Scientist: The target is ThiS, a bacterial thiamine biosynthesis protein: MIIFVNGQETQISTGHTAHDLLLDLGFERRPVAVEVNKEVIPRALLPSHVLCEHDQIEVVTLVGGG

The starting design is a 93-residue minibinder: SNLSPKQRRMLRKIMELLFKLLSRHPEVSGGETQEQVVAYLDRLAEKYGPEKFLRMVEIMVDFFKENYHDPKSVAIANEIAARAAALQADLAQ

Folding the sequences together gives this model.
Amino acid sequence: MIIFVNGQETQISTGHTAHDLLLDLGFERRPVAVEVNKEVIPRALLPSHVLCEHDQIEVVTLVGGG
Amino acid sequence: SNLSPKQRRMLRKIMELLFKLLSRHPEVSGGETQEQVVAYLDRLAEKYGPEKFLRMVEIMVDFFKENYHDPKSVAIANEIAARAAALQADLAQ
Repeated sequence: MIIFVNGQETQISTGHTAHDLLLDLGFERRPVAVEVNKEVIPRALLPSHVLCEHDQIEVVTLVGGG
Repeated sequence: SNLSPKQRRMLRKIMELLFKLLSRHPEVSGGETQEQVVAYLDRLAEKYGPEKFLRMVEIMVDFFKENYHDPKSVAIANEIAARAAALQADLAQ
């Protein structure tokens, strides 16, 4: 299915969670905020937040580095 | 900005404490100066607004408390959380 991550079209598997997306992007060990359709998702809820077709996702790095 | 001078000072202190916490953990940060970190966080607060930015601060606090348990890091994270809650309450008035 197709989602948009920081404005970029991204293909993921159906049933992917917000946490799975962070793993794919290499952010599991970094402090990032995830916003789905203008809503900031609490860190504890990322593993249960199932992504939907055409979701607008912002991944905000809260620090530099990398 | 739509923040009062008091609220701006409260926000700046939160950003300075975030820098202090980050500087203890160079594997998470890129070795930025305080000015660089504060400028970046200030741009985030401007882009997303203070309420959403403070939710991002809570996420950073949760990240550090989950991953770093040394007493100094815990103390700084707790102080950030307390100051963020105080600013959130002040903004809600």

How does it sit on the target?

Colleague: The binder's third helix lays M56, I59, M60 and F63 across a patch that includes target P31, A33, V60 and L62. On either side, binder K52 and E66 form salt bridges with target E35 and R43, respectively. The second helix meets target V60 and T61, while the first helix and the following loop reach target P31, V63 and G64. All structures and outcomes here come from computer predictions, with nothing measured in the lab.

Scientist: What does L44->F do in the binder's second helix?

Colleague: L44 rests against target V60. With phenylalanine, the candidate is predicted to bind far worse. No reliable bound arrangement emerges, so it is only an inference that the ring is too bulky here.

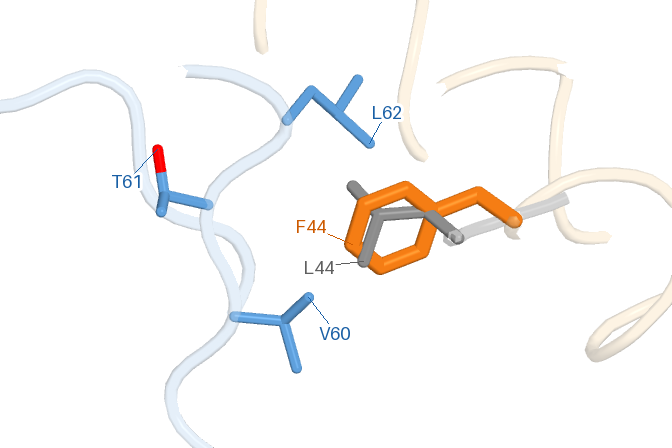
Binder change L44->F near target V60, T61 and L62, with the old side chain gray, the new one orange and target residues blue. These views use one predicted model apiece and draw its polar contacts as dashes; the discussion ignores those that don't recur across predictions.

Scientist: And E32->V, in the binder's loop?

Colleague: The glutamate lies against target G64. Predicted affinity hardly moves. Valine finds no lasting contact, which suggests the original one contributes little. The starting design remains the parent.

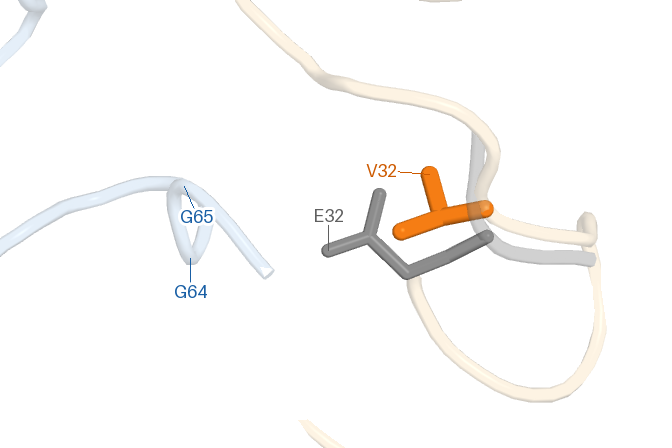
Binder change E32->V beside target G64 and G65.

Scientist: What about V28->L, in the same loop?

Colleague: V28 touches target P31. This candidate is predicted to bind better and becomes the parent. Leucine keeps that contact and adds a backbone hydrogen bond to target R30. Elsewhere, binder L18 meets target L62, binder E32 meets target V63, and binder K47 forms a salt bridge with target E58, though some contacts go, including a hydrogen bond from binder Y40 to target T61. The longer side chain may shift how the whole binder settles.

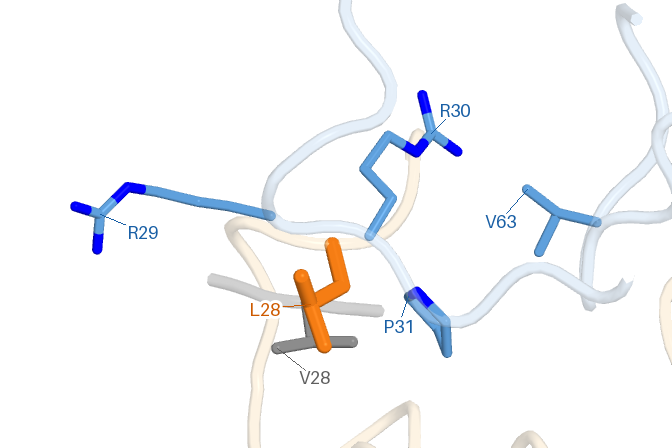
Binder change V28->L with target R29, R30, P31 and V63.

Scientist: How does M60->Y fare in the third helix?

Colleague: In the parent, M60 contacts target P31, V60, T61 and L62. Predicted affinity rises, and the change is carried forward. Tyrosine spreads over target P31, V32, A33, T61 and L62 and hydrogen-bonds to the backbone of target V60. Binder Y40 also regains its bond to target T61. A ring with a polar tip probably suits a nonpolar patch with an accessible backbone.

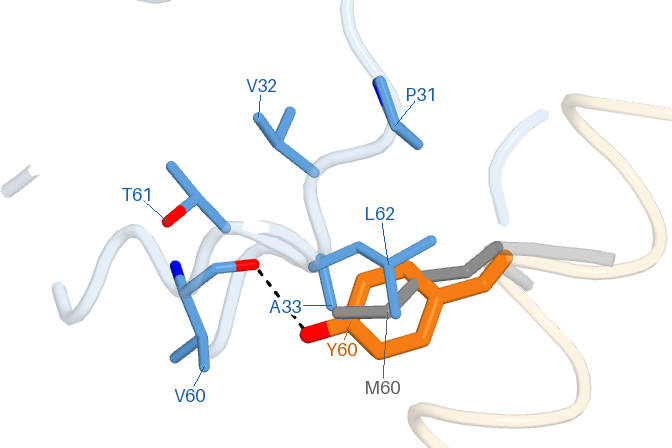
Binder change M60->Y among target P31, V32, A33, V60, T61 and L62.

Scientist: What happens with N67->Q, farther along that helix?

Colleague: N67 only grazes target R29 and R43. The change is computed to be neutral and is not kept. Glutamine just brushes R43, so either amide seems too peripheral to matter.

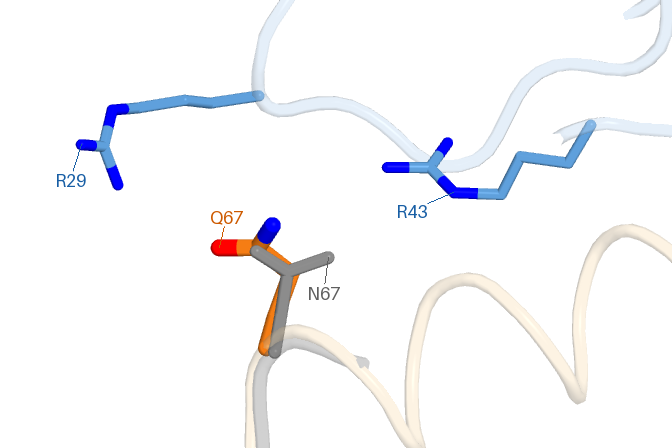
Binder change N67->Q near target R29 and R43.

Scientist: And E27->D, back in the loop?

Colleague: E27 has marginal contact with target R30. The candidate is predicted to bind about as well as the parent, which stays. Aspartate makes a backbone hydrogen bond to R30, but such a bond may gain little over one to water.

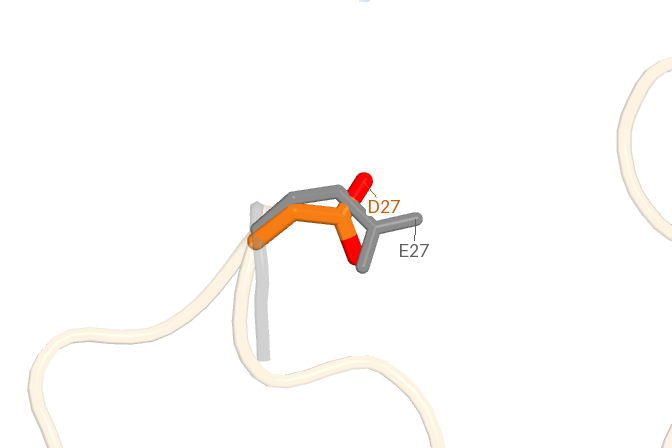
Binder change E27->D, with no target residue near enough to show.

Scientist: What does I59->F do in the third helix?

Colleague: I59 sits against target A33, V40 and R43. Predicted affinity falls sharply, so the parent keeps isoleucine. The ring reaches target V32, A33, V34, I41, P42, R43 and L46, while binder K47 and Y48 lose their polar links to target E58. Its bulk may lever the second helix out of place, so touching more residues need not mean fitting better.

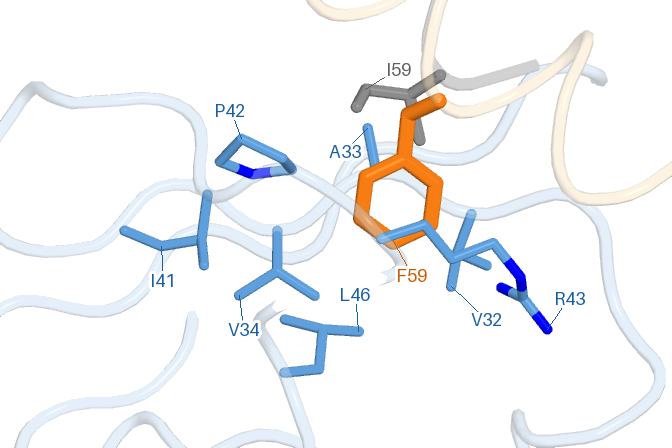
Binder change I59->F among target V32, A33, V34, I41, P42, R43 and L46.

Scientist: How about S29->L in the binder's loop?

Colleague: The serine skims target V63. The change is predicted to be harmless, with no gain to keep. Leucine makes equally faint contact, so its extra nonpolar surface apparently goes unused.

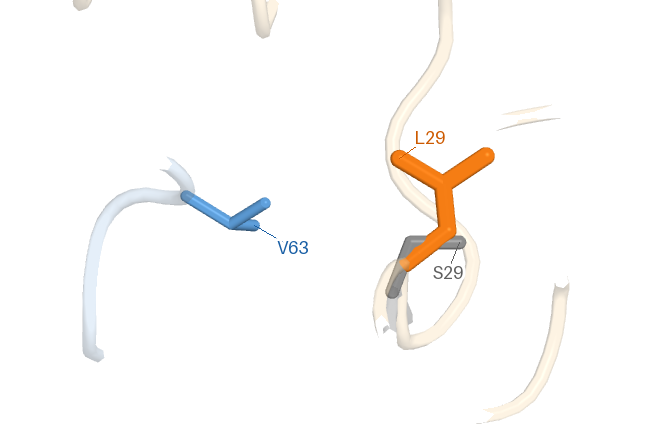
Binder change S29->L beside target V63.

Scientist: What comes of E32->L?

Colleague: In this parent, E32 scarcely reaches target V63. Predicted binding is essentially unchanged, and glutamate stays. Leucine does settle against V63, but perhaps the contact is too exposed to add much.

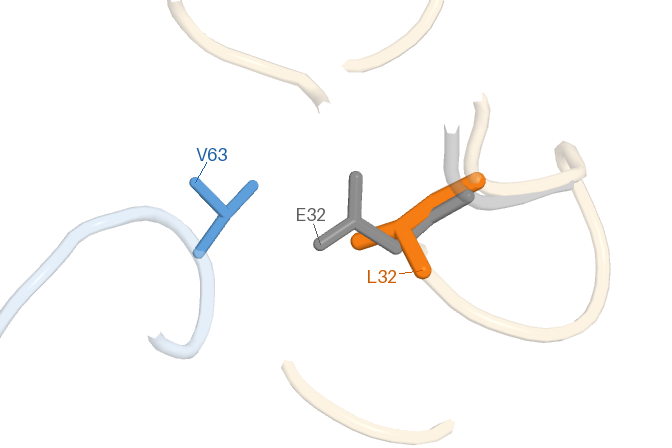
Binder change E32->L next to target V63.

Scientist: And S29->V?

Colleague: Serine again starts in glancing contact with target V63. The computed result is level with the parent, so nothing is carried forward. The branched valine also just brushes V63, suggesting that this position lies at the fringe of the interface.

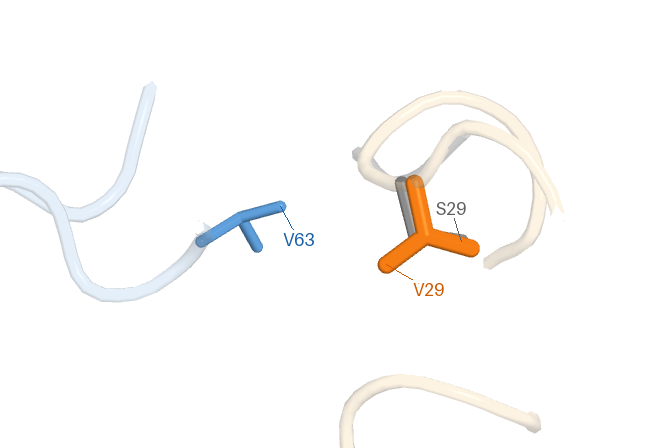
Binder change S29->V near target V63.

Scientist: What about M56->A in the third helix?

Colleague: M56 lies across target A33, V40 and V60. The change is computed to be strongly unfavorable and is dropped. Alanine hardly reaches A33, binder K52 loses its contact with target V40, and binder Y60 comes away from target A33. Methionine probably fills a nonpolar hollow and supports its neighbors as well.

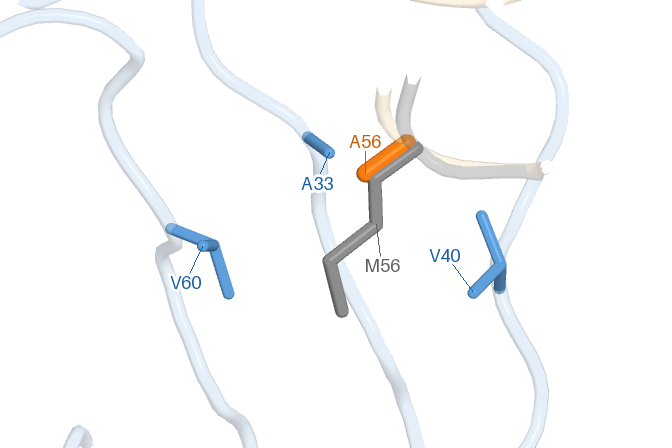
Binder change M56->A with target A33, V40 and V60.

Scientist: How does E32->F compare with the parent?

Colleague: The glutamate has only that faint contact with target V63. Predicted affinity holds steady, and the parent stands. The ring leans on V63 as leucine does, so nonpolar contact from this position seems to be worth little.

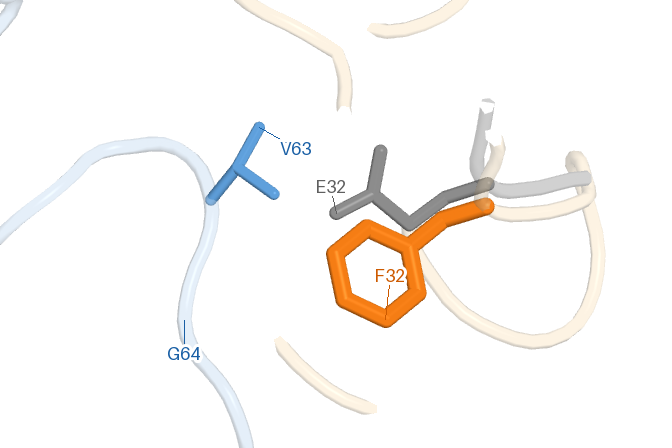
Binder change E32->F beside target V63 and G64.

Scientist: What does I59->A do?

Colleague: Isoleucine contacts target A33, V40 and R43. The change is predicted to be helpful, making this candidate the parent. Alanine touches only A33, but binder Y60 gains a hydrogen bond to the backbone of target T61, and binder D62 meets target R43. The salt bridge from binder K47 to target E58 is lost. A small side chain may let the helix sit closer, which also fits the large predicted loss with phenylalanine.

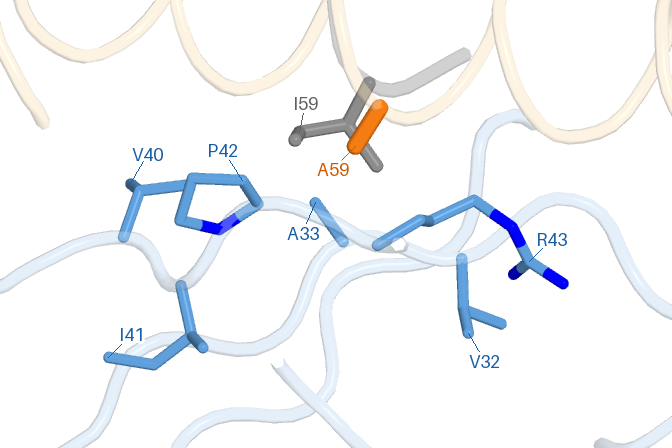
Binder change I59->A among target V32, A33, V40, I41, P42 and R43.

Scientist: And L44->F on this parent?

Colleague: L44 still rests on target V60. The candidate is predicted to bind worse, so leucine stays. Phenylalanine keeps the V60 contact, but binder Y60 loses its bond to the backbone of target T61. With predicted losses in both backgrounds, the ring likely takes up too much room.

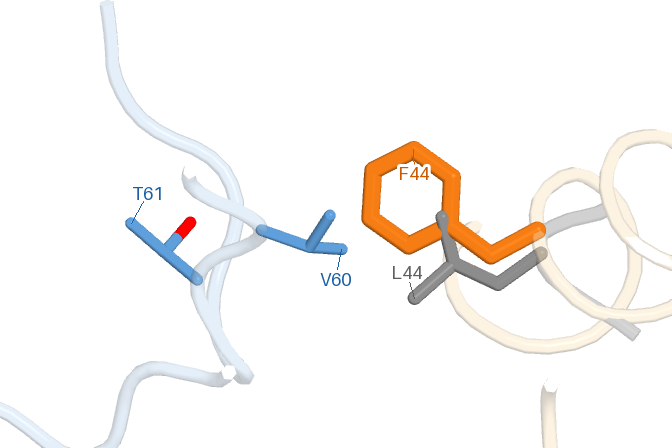
Binder change L44->F beside target V60 and T61.

Scientist: What happens with F63->Y in the third helix?

Colleague: F63 nestles among target R29, R30, P31 and R43. There is no real difference in predicted binding, and the change is left behind. Tyrosine keeps those contacts and hydrogen-bonds to the backbone of R29. The ring common to both probably does most of the work.

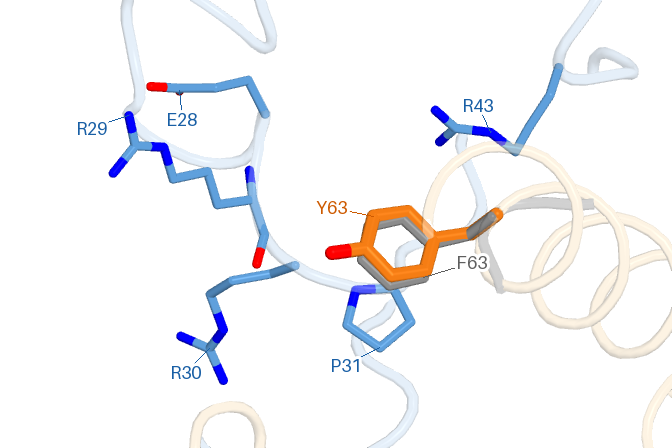
Binder change F63->Y with target E28, R29, R30, P31 and R43.

Scientist: How about L44->V?

Colleague: The leucine's partner is target V60. This change is computed to be neutral, leaving the parent in place. Valine still reaches V60, so the site appears to accept a smaller aliphatic side chain more readily than a larger aromatic one.

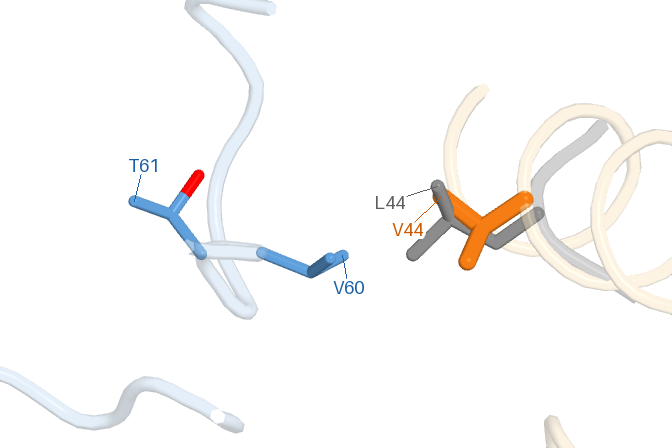
Binder change L44->V near target V60 and T61.

Scientist: And F64->I, in the third helix?

Colleague: F64 covers target P31 and L62. Predicted affinity stays about where it is, and the parent is retained. Isoleucine has no consistent target contact, and binder Y60 loses its bond to the backbone of target T61. The contacts don't explain why those losses are tolerated, and they caution against giving that bond much credit.

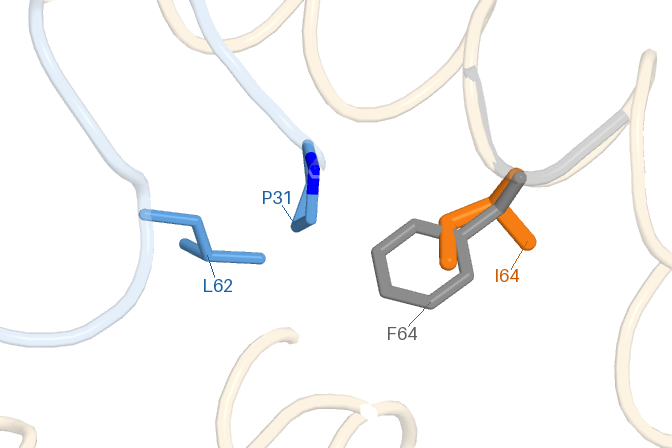
Binder change F64->I beside target P31 and L62.

Scientist: What does K52->W do, near the start of that helix?

Colleague: K52 lies along target E35 and V40, forming a salt bridge with E35 and a hydrogen bond to the backbone of target K38. The change is predicted to be very harmful and is not kept. Tryptophan contacts target K38, E39 and V40 but makes neither polar link. Binder Y40 also loses a hydrogen bond to target T61, and binder M56 parts from target V40. Lost charge and added bulk may both contribute.

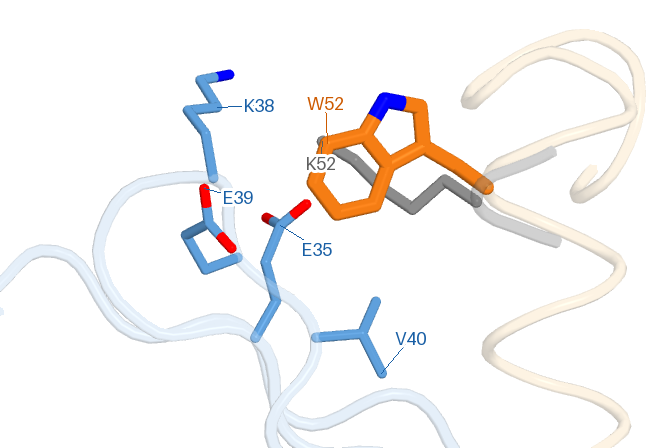
Binder change K52->W among target E35, K38, E39 and V40.

Scientist: Which design comes out best overall?

Colleague: The one carrying V28->L + M60->Y + I59->A, which is predicted to bind far better than the start and has a confidently modelled interface.

Its sequence is: SNLSPKQRRMLRKIMELLFKLLSRHPELSGGETQEQVVAYLDRLAEKYGPEKFLRMVEAYVDFFKENYHDPKSVAIANEIAARAAALQADLAQ

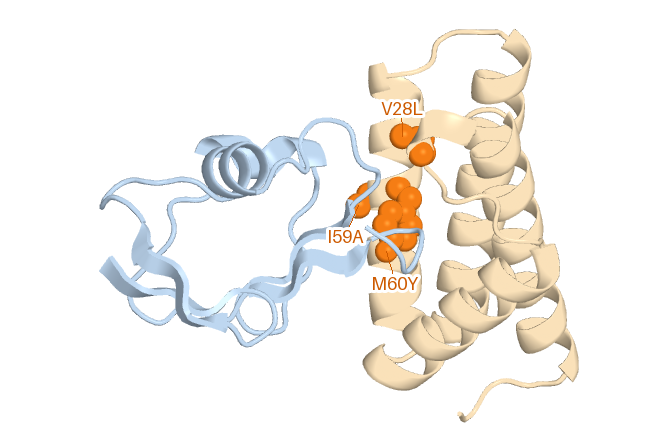
The whole final complex, with the target pale blue, the binder pale orange and side chains that differ from the start as orange spheres.

Scientist: So what does this target want from a binder?

Colleague: The predictions favor a closely fitted helix over target P31, A33, V40, V60 and L62. On the binder, that means a long nonpolar methionine at 56, a small alanine at 59, and a tyrosine at 60 that both packs and bonds to the target's backbone. Lysine suits 52, opposite target E35, and either phenylalanine or tyrosine serves at 63. Outside that helix, leucine is favored at 28, against target P31, and leucine or valine at 44, against target V60. Binder Y40 and E66 make modelled polar links to target T61 and R43, respectively, though no candidate tests them.

The predictions argue against phenylalanine at binder positions 44 and 59, alanine at 56 and tryptophan at 52. They show little to gain from the changes tried at the fringe positions 27, 29, 32 and 67.